# Side-chain changes in a nanobody against the 13 kDa ribonucleoprotein-associated protein

The target, the eukaryotic 13 kDa ribonucleoprotein-associated protein: MSAPNPKAFPLADAALTQQILDVVQQAANLRQLKKGANEATKTLNRGISEFIIMAADCEPIEILLHLPLLCEDKNVPYVFVPSRVALGRACGVSRPVIAASITTNDASAIKTQIYAVKDKIETLLI

The starting nanobody, numbered sequentially along its chain: QVQLVESGGGLVQAEGSLRLSCLVSGDFDSVYALGWYRQAPGKQREFVARISRRGNTRYADSVRGRFTISKDNSKKTLYLQMGSLQPEDTAVYYCRLLRYRPYWGQGTQVTVSS

The two are predicted to dock like this:
């Protein structure tokens, strides 16, 4: 295992990563997920993103780095997970995914789980 | 290299006001966000306020309505206007710069007496 990219801040630990990937999978099943850096950017600009997930093993990682900036401007939590392959699997696709967005739905069956993850991400941003 | 220097702390009576400043040396334009955090004796450092590159602000619930974060890009300075201060606001206040990782200042002491 190579060392994590220092620009992949904040990086979720193993326990939080599993919690995030579980929420991503449920969001995909409920069609509350957009996949890809461009789609994530669109959800941020539209104000419909709950939080953004990025993959720390994206190379070059610089193609993702407009997302932390935009998230800070939109007050949307953001986090890196270690593996784009694992993120792709959670998104329900057979290809790697380098970024994804959990979208807003006030009636969502997973609203509590989404907010629990958002709270944990805020702790990492210290 | 980035340096952060806080100033403006001191002793103030309850219900008083203070303005903290944080001078940033180094690259100011590529910063994701700037913020204020505080740490009281025996407690963990906690979030106070954050301002994004484009000027959008966020506050901890405990300070909302009493504190105002702002910045002056031309002076490379971050500010925290603190009003209606209470003894529980007593802490060391830290300036934080976020650019792919957090950078911290040395801190400035704020003491609120009754």
């Amino acid at each position: 295992m190579s060392a994590p990219n220092p620009k992949a801040f904040p990086l979720a630990d193993a326990a939080l990563t599993q919690q995030i990937l579980d929420v991503v999978q449920q969001a995909a099943n409920l069609r509350q997920l957009k996949k890809g850096a461009n789609e994530a950017t669109k959800t941020l600009n539209r104000g419909i993103s709950e939080f953004i997930i990025m993959a720390a093993d994206c190379e070059p990682i610089e193609i993702l780095l407009h997302l932390p900036l935009l998230c800070e401007d939109k007050n949307v939590p953001y986090v890196f997970v270690p593996s784009r392959v694992a993120l792709g699997r959670a998104c329900g696709v057979s290809r790697p995914v380098i970024a994804a967005s959990i979208t807003t739905n006030d009636a969502s069956a997973i609203k509590t789980q989404i907010y629990a993850v958002k709270d944990k991400i805020e702790t990492l941003l210290i | 290299q980035v340096q952060l220097v806080e100033s403006g702390g001191g002793l103030v009576q309850a219900e008083g006001s203070l303005r903290l400043s944080c001078l940033v040396s180094g690259d100011f334009d590529s910063v994701y966000a700037l913020g204020w955090y505080r740490q009281a004796p025996g407690k963990q450092r906690e979030f106070v306020a954050r301002i994004s590159r484009r000027g959008n602000t966020r506050y901890a619930d405990s300070v909302r309505g009493r504190f105002t974060i702002s910045k002056d890009n031309s002076k490379k300075t971050l500010y925290l206007q603190m009003g209606s201060l209470q003894p529980e606001d007593t802490a060391v206040y830290y300036c934080r710069l976020l650019r792919y990782r957090p950078y911290w200042g040395q801190g400035t002491q704020v003491t609120v007496s009754s």

All structures and changes in binding described here are computed predictions, not laboratory measurements.

## CDR2, CDR3 and the target's acidic helix

The first step combines p.Arg53Thr and p.Thr57Ser in CDR2 with p.Tyr100Pro in CDR3. Against the target, this variant is predicted to perform on par with the starting design, which is retained. Thr53 largely gives up the arginine's packing against target Leu69, position 57 is peripheral, and Pro100 still meets target Lys7. New contacts, including a hydrogen bond from binder Tyr32 to the target's Leu65 backbone, may compensate.

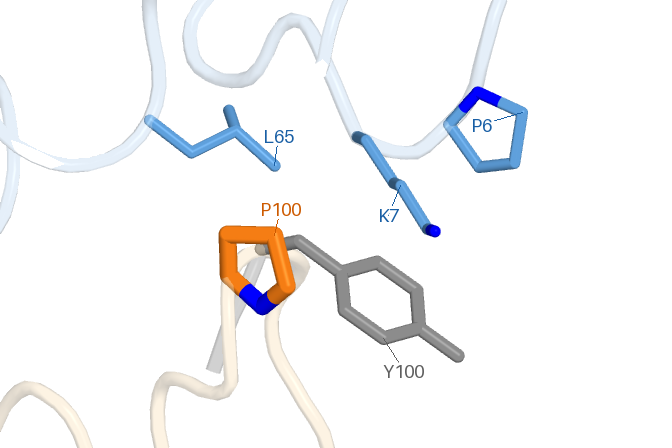
The p.Tyr100Pro change near target Pro6, Lys7 and Leu65, with the old side chain gray, the new one orange and target residues blue. Here and below, any dashes link polar atoms that lie close in one sampled model; the discussion ignores those that don't recur across predictions.

Should p.Val31Met in CDR1 and p.Asn56Arg in CDR2 be made, recognition is expected to continue essentially unaltered, and neither is kept. Position 31 only grazes target Leu69 either way. Arg56 stays against target Asp73 but loses the asparagine's hydrogen bond to its backbone, suggesting that this bond is dispensable.

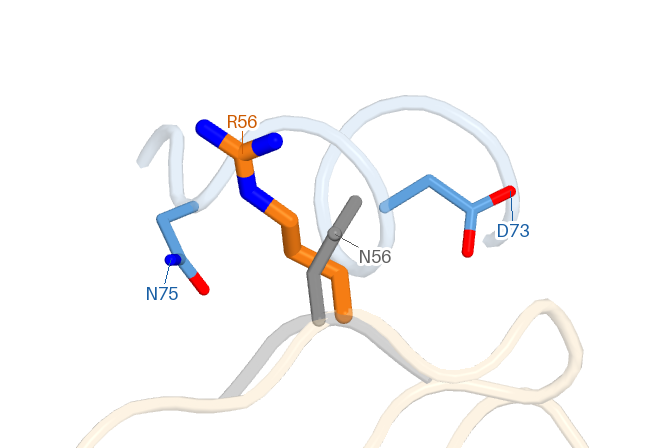
The p.Asn56Arg change beside target Asp73 and Asn75.

The variant carrying p.Arg50Lys, p.Leu98Ala and p.Tyr100Phe is a weaker predicted binder. In CDR2, Arg50 forms salt bridges with target Glu72 and Glu122, whereas lysine keeps only the first. In CDR3, the short Ala98 no longer reaches target Phe9, although Phe100 still meets target Lys7. Either loss could be responsible.

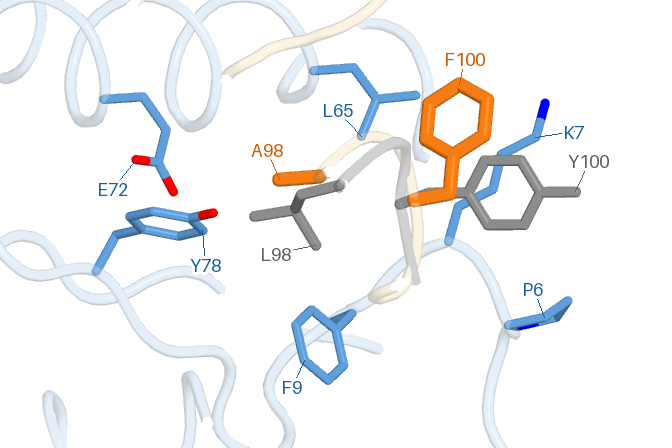
The p.Tyr100Phe and p.Leu98Ala changes near target Lys7, Phe9 and Glu72.

Introduced together, p.Arg50Gly and p.Leu98Val severely compromise the computed affinity. The binder can no longer be placed reliably, so its contacts are unknown, but glycine has no side chain with which to replace the salt bridges of Arg50.

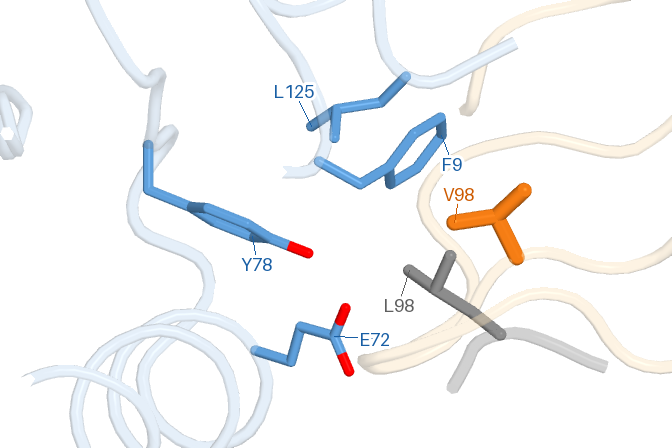
The p.Leu98Val change with target Phe9, Glu72, Tyr78 and Leu125.

The CDR2 variant with p.Arg54Phe and p.Thr57Ile is predicted to perform better than the start, and becomes the best design so far. Arg54 contacts only target Asp73, while Phe54 lies against both Asp73 and Leu69, plausibly covering a hydrophobic part of the helix. Ile57 makes no lasting contact, though its contribution is not tested separately. Elsewhere, binder Arg50 gains a hydrogen bond to target Asn75, and binder Leu98 and Tyr100 reach target Glu72 and Leu65, respectively.

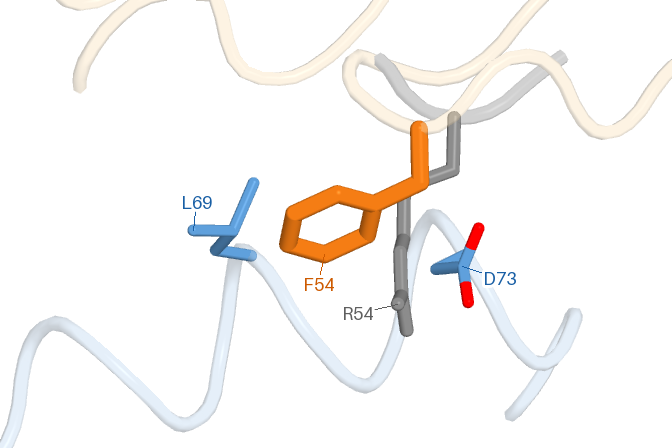
The p.Arg54Phe change beside target Leu69 and Asp73.

## The surface around target Leu69 and Phe9

With p.Ser30Tyr in CDR1 and p.Arg53Ser in CDR2, recognition is expected to deteriorate. Neither serine nor tyrosine at position 30 engages the target steadily, and Ser53 loses most of the arginine's contact with target Leu69. The cost may lie in that lost packing or in the unengaged ring.

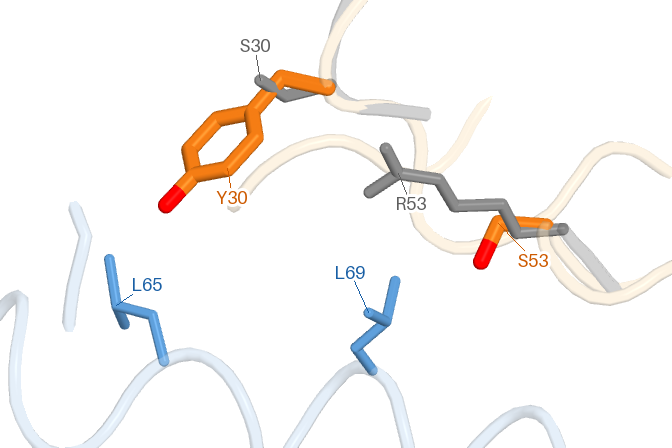
The p.Arg53Ser and p.Ser30Tyr changes with target Leu65 and Leu69.

Combining p.Phe54Arg, p.Arg58Lys and p.Leu98Ala yields a much weaker predicted binder. Arg54 forms a salt bridge with target Asp73 but leaves Leu69, Lys58 loses a hydrogen bond to target Asn75, and Ala98 again falls short of target Phe9. An added charge pair apparently cannot make up for these losses.

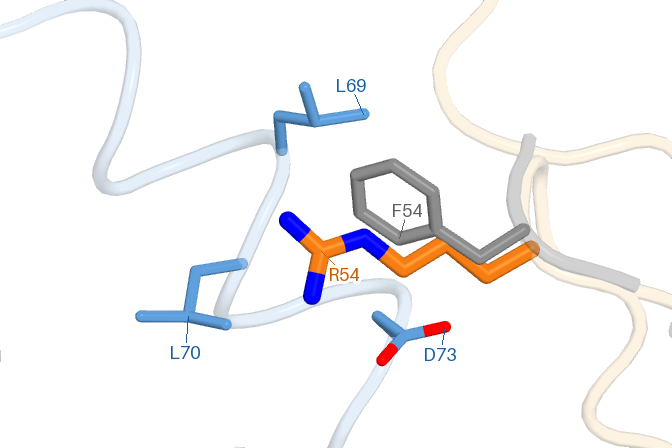
The p.Phe54Arg change beside target Leu69, Leu70 and Asp73.

Introducing p.Arg50Thr, p.Arg96Thr and p.Leu98Tyr sharply lowers the modelled affinity. No dependable arrangement of the complex emerges. Threonine is probably too short to reproduce either Arg50's hold on target Glu72 or the hydrogen bond from CDR3 Arg96 to the target's Leu125 backbone, but the three changes cannot be separated.

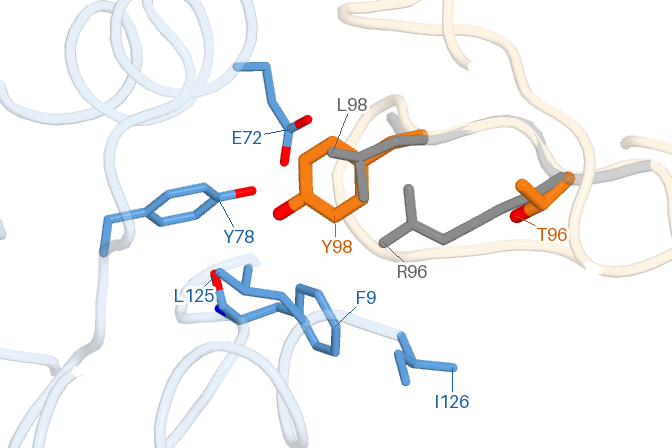
The p.Leu98Tyr and p.Arg96Thr changes, laid onto the earlier design's pose, near target Phe9, Glu72 and Leu125.

The CDR1 variant with p.Ser30Tyr and p.Val31Ile is predicted to perform worse than the best design so far. Tyr30 again finds no stable partner, Ile31 only brushes target Leu69 as valine does, and framework Arg45 gains contact with target Ile126. These contacts do not explain the decline.

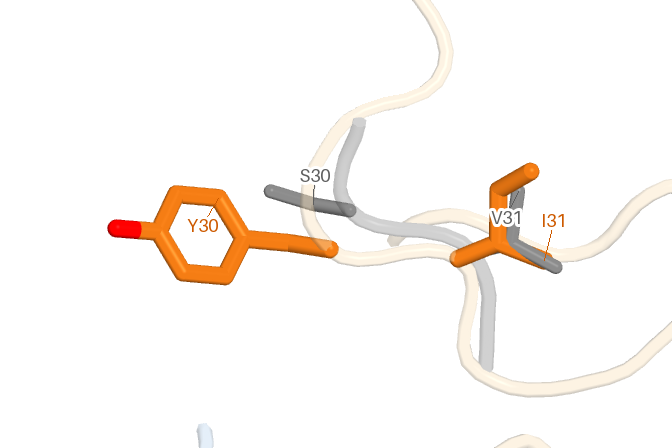
The p.Ser30Tyr and p.Val31Ile changes, with no target residue near enough to be drawn.

Should p.Ala33Asn and p.Leu98Lys be made, recognition is expected to deteriorate greatly. In CDR1, Ala33 sits lightly against target Glu72, whereas Asn33 bonds to the backbone of target Leu125 and Ile126 in a shifted pose. Lys98 still touches target Phe9, but binder Tyr32 leaves target Pro68 and Leu69, and binder Arg50 loses its salt bridge to target Glu72. The new bonds seem a poor exchange for this grip on the helix.

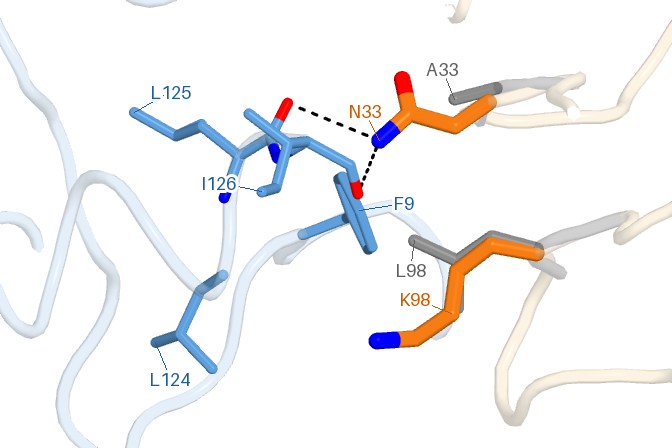
The p.Leu98Lys and p.Ala33Asn changes near target Phe9, Leu125 and Ile126, with the old binder laid onto the new pose.

## CDR1 and the target residues facing it

The variant bearing p.Ser30Tyr, p.Val31Ile and p.Tyr32Arg is a stronger predicted binder, and all three changes are carried forward. Arg32 preserves the tyrosine's packing against target Pro68 and Leu69, while its long, donor-rich side chain adds hydrogen bonds to target Tyr78 and the backbone of Lys7 and Phe9. Binder Tyr30 now rests on target Leu65 and Leu69 and bonds to the Leu65 backbone, while Ile31 remains marginal. Because the first two changes are unfavorable as a pair, p.Tyr32Arg makes the difference here, perhaps partly by letting Tyr30 settle against the helix.

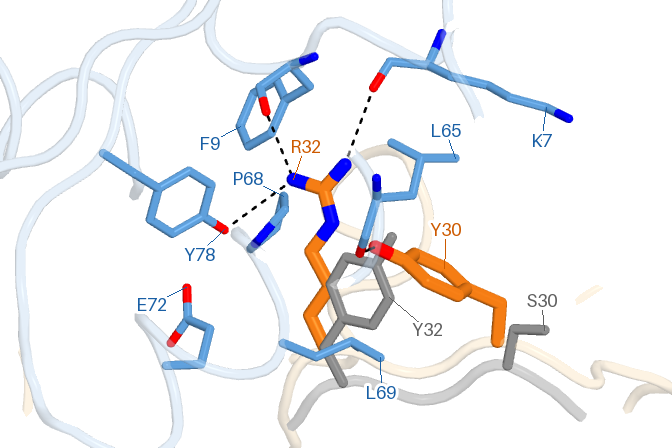
The p.Tyr32Arg and p.Ser30Tyr changes among target Lys7, Phe9, Leu65, Pro68, Leu69 and Tyr78.

Introduced into this design, p.Tyr30His and p.Tyr100Ser greatly reduce the computed affinity. His30 keeps none of the tyrosine's contacts, and binder Arg32 loses its packing against target Tyr78. Ser100 still meets target Lys7, which points toward position 30 as the cause without proving it.

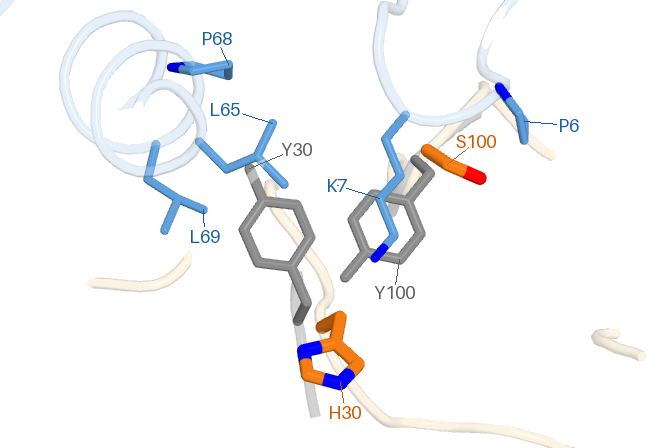
The p.Tyr100Ser and p.Tyr30His changes near target Lys7, Leu65 and Leu69.

Against the target, the p.Ala33Ser and p.Arg53Ser variant is predicted to perform better, and becomes the best design so far. Ser33 retains alanine's contact with target Glu72 and adds a hydrogen bond to it with little extra bulk, while framework Tyr37 gains contact with target Ile126. Ser53 again largely releases target Leu69, so the hydroxyl at position 33 is the likelier, though unconfirmed, source of the gain.

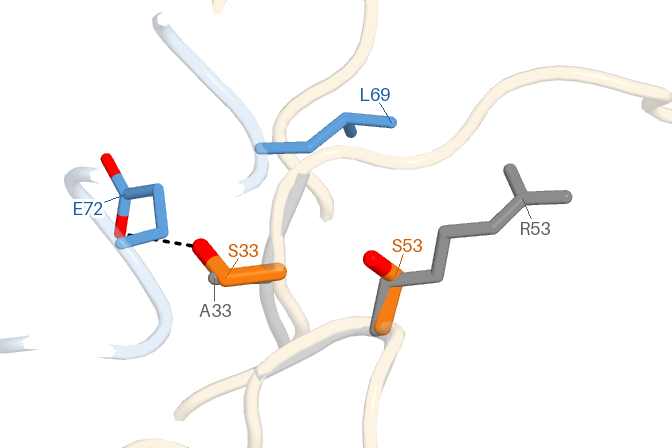
The p.Ala33Ser and p.Arg53Ser changes beside target Leu69 and Glu72.

## The target's C-terminus and the region around Glu72

If p.Ile31Val and p.Arg96Gly are made, recognition is expected to deteriorate severely. The binder's placement becomes uncertain. Since Ile31 hardly touches the target, the more plausible cause is the loss of Arg96's bond to the target's Leu125 backbone, or the flexibility that glycine brings to CDR3.

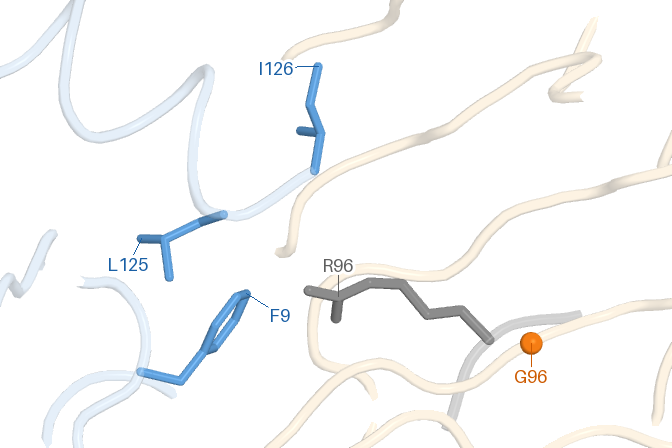
The p.Arg96Gly change with target Phe9, Leu125 and Ile126.

With p.Arg32Tyr, p.Ser33Thr and p.Arg50Glu, the design is a far weaker predicted binder. Tyr32 lies on the helix without the arginine's hydrogen bonds, and Thr33 touches target Glu72 without bonding to it. Glu50 puts a negative charge beside that same glutamate, presumably turning attraction into repulsion.

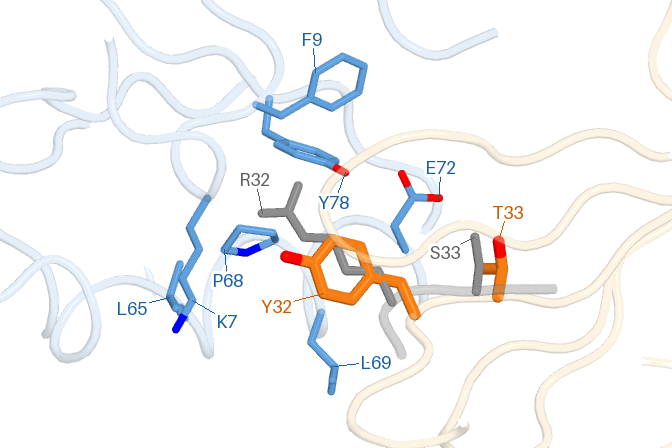
The p.Arg32Tyr and p.Ser33Thr changes among target Lys7, Phe9, Pro68, Leu69, Glu72 and Tyr78.

Together, p.Ser52Arg and p.Leu98Val give a heavily compromised modelled affinity. In CDR2, Arg52 trades serine's hydrogen bond to target Asp73 for bonds to target Asn75 and the Glu72 backbone, while Val98 still reaches target Phe9. However, binder Ser33 loses target Glu72, and binder Arg32 loses its bond to target Tyr78. The bulkier residue at position 52 may be disturbing its neighbors, although valine could share the blame.

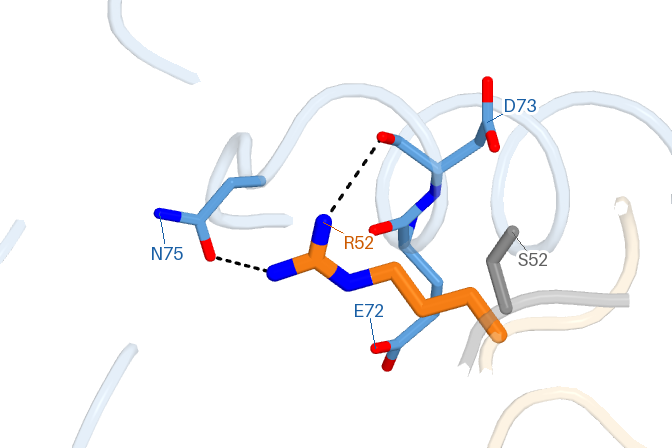
The p.Ser52Arg change beside target Glu72, Asp73 and Asn75.

## The interface as a whole

The best design overall carries p.Ser30Tyr, p.Val31Ile, p.Tyr32Arg, p.Ala33Ser, p.Arg53Ser, p.Arg54Phe and p.Thr57Ile. It is predicted to bind far better than the start, through a confidently modelled interface.

Its sequence is: QVQLVESGGGLVQAEGSLRLSCLVSGDFDYIRSLGWYRQAPGKQREFVARISSFGNIRYADSVRGRFTISKDNSKKTLYLQMGSLQPEDTAVYYCRLLRYRPYWGQGTQVTVSS

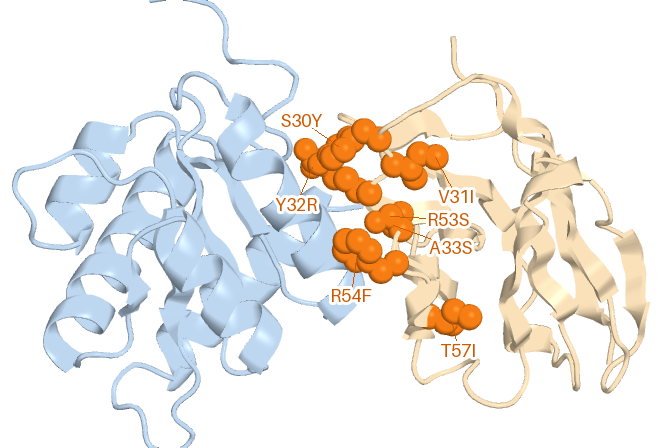
The final complex, with the target pale blue, the binder pale orange and side chains that differ from the start as orange spheres.

The predictions favor a binder that matches both the hydrophobic and the acidic parts of the target helix. Aromatic residues at binder positions 30 and 54 cover target Leu65 and Leu69, although Tyr30 engages only in the company of Arg32, which links the helix to target Tyr78 and the N-terminal loop. Target Glu72 and Asp73 are best met by arginine at binder position 50 and small hydrogen-bonding serines at 33 and 52. In CDR3, the favored residues are Arg96, for the target's C-terminal backbone, and Leu98, for target Phe9.

Every variant that replaces binder Arg50, Arg96 or Leu98 is predicted to bind less well, though always alongside other changes, whereas positions 31, 53, 56 and 57 appear more tolerant. The predictions argue against a negative charge near target Glu72, larger side chains at binder positions 33 and 52, and new polar contacts gained at the expense of the existing hold on the helix.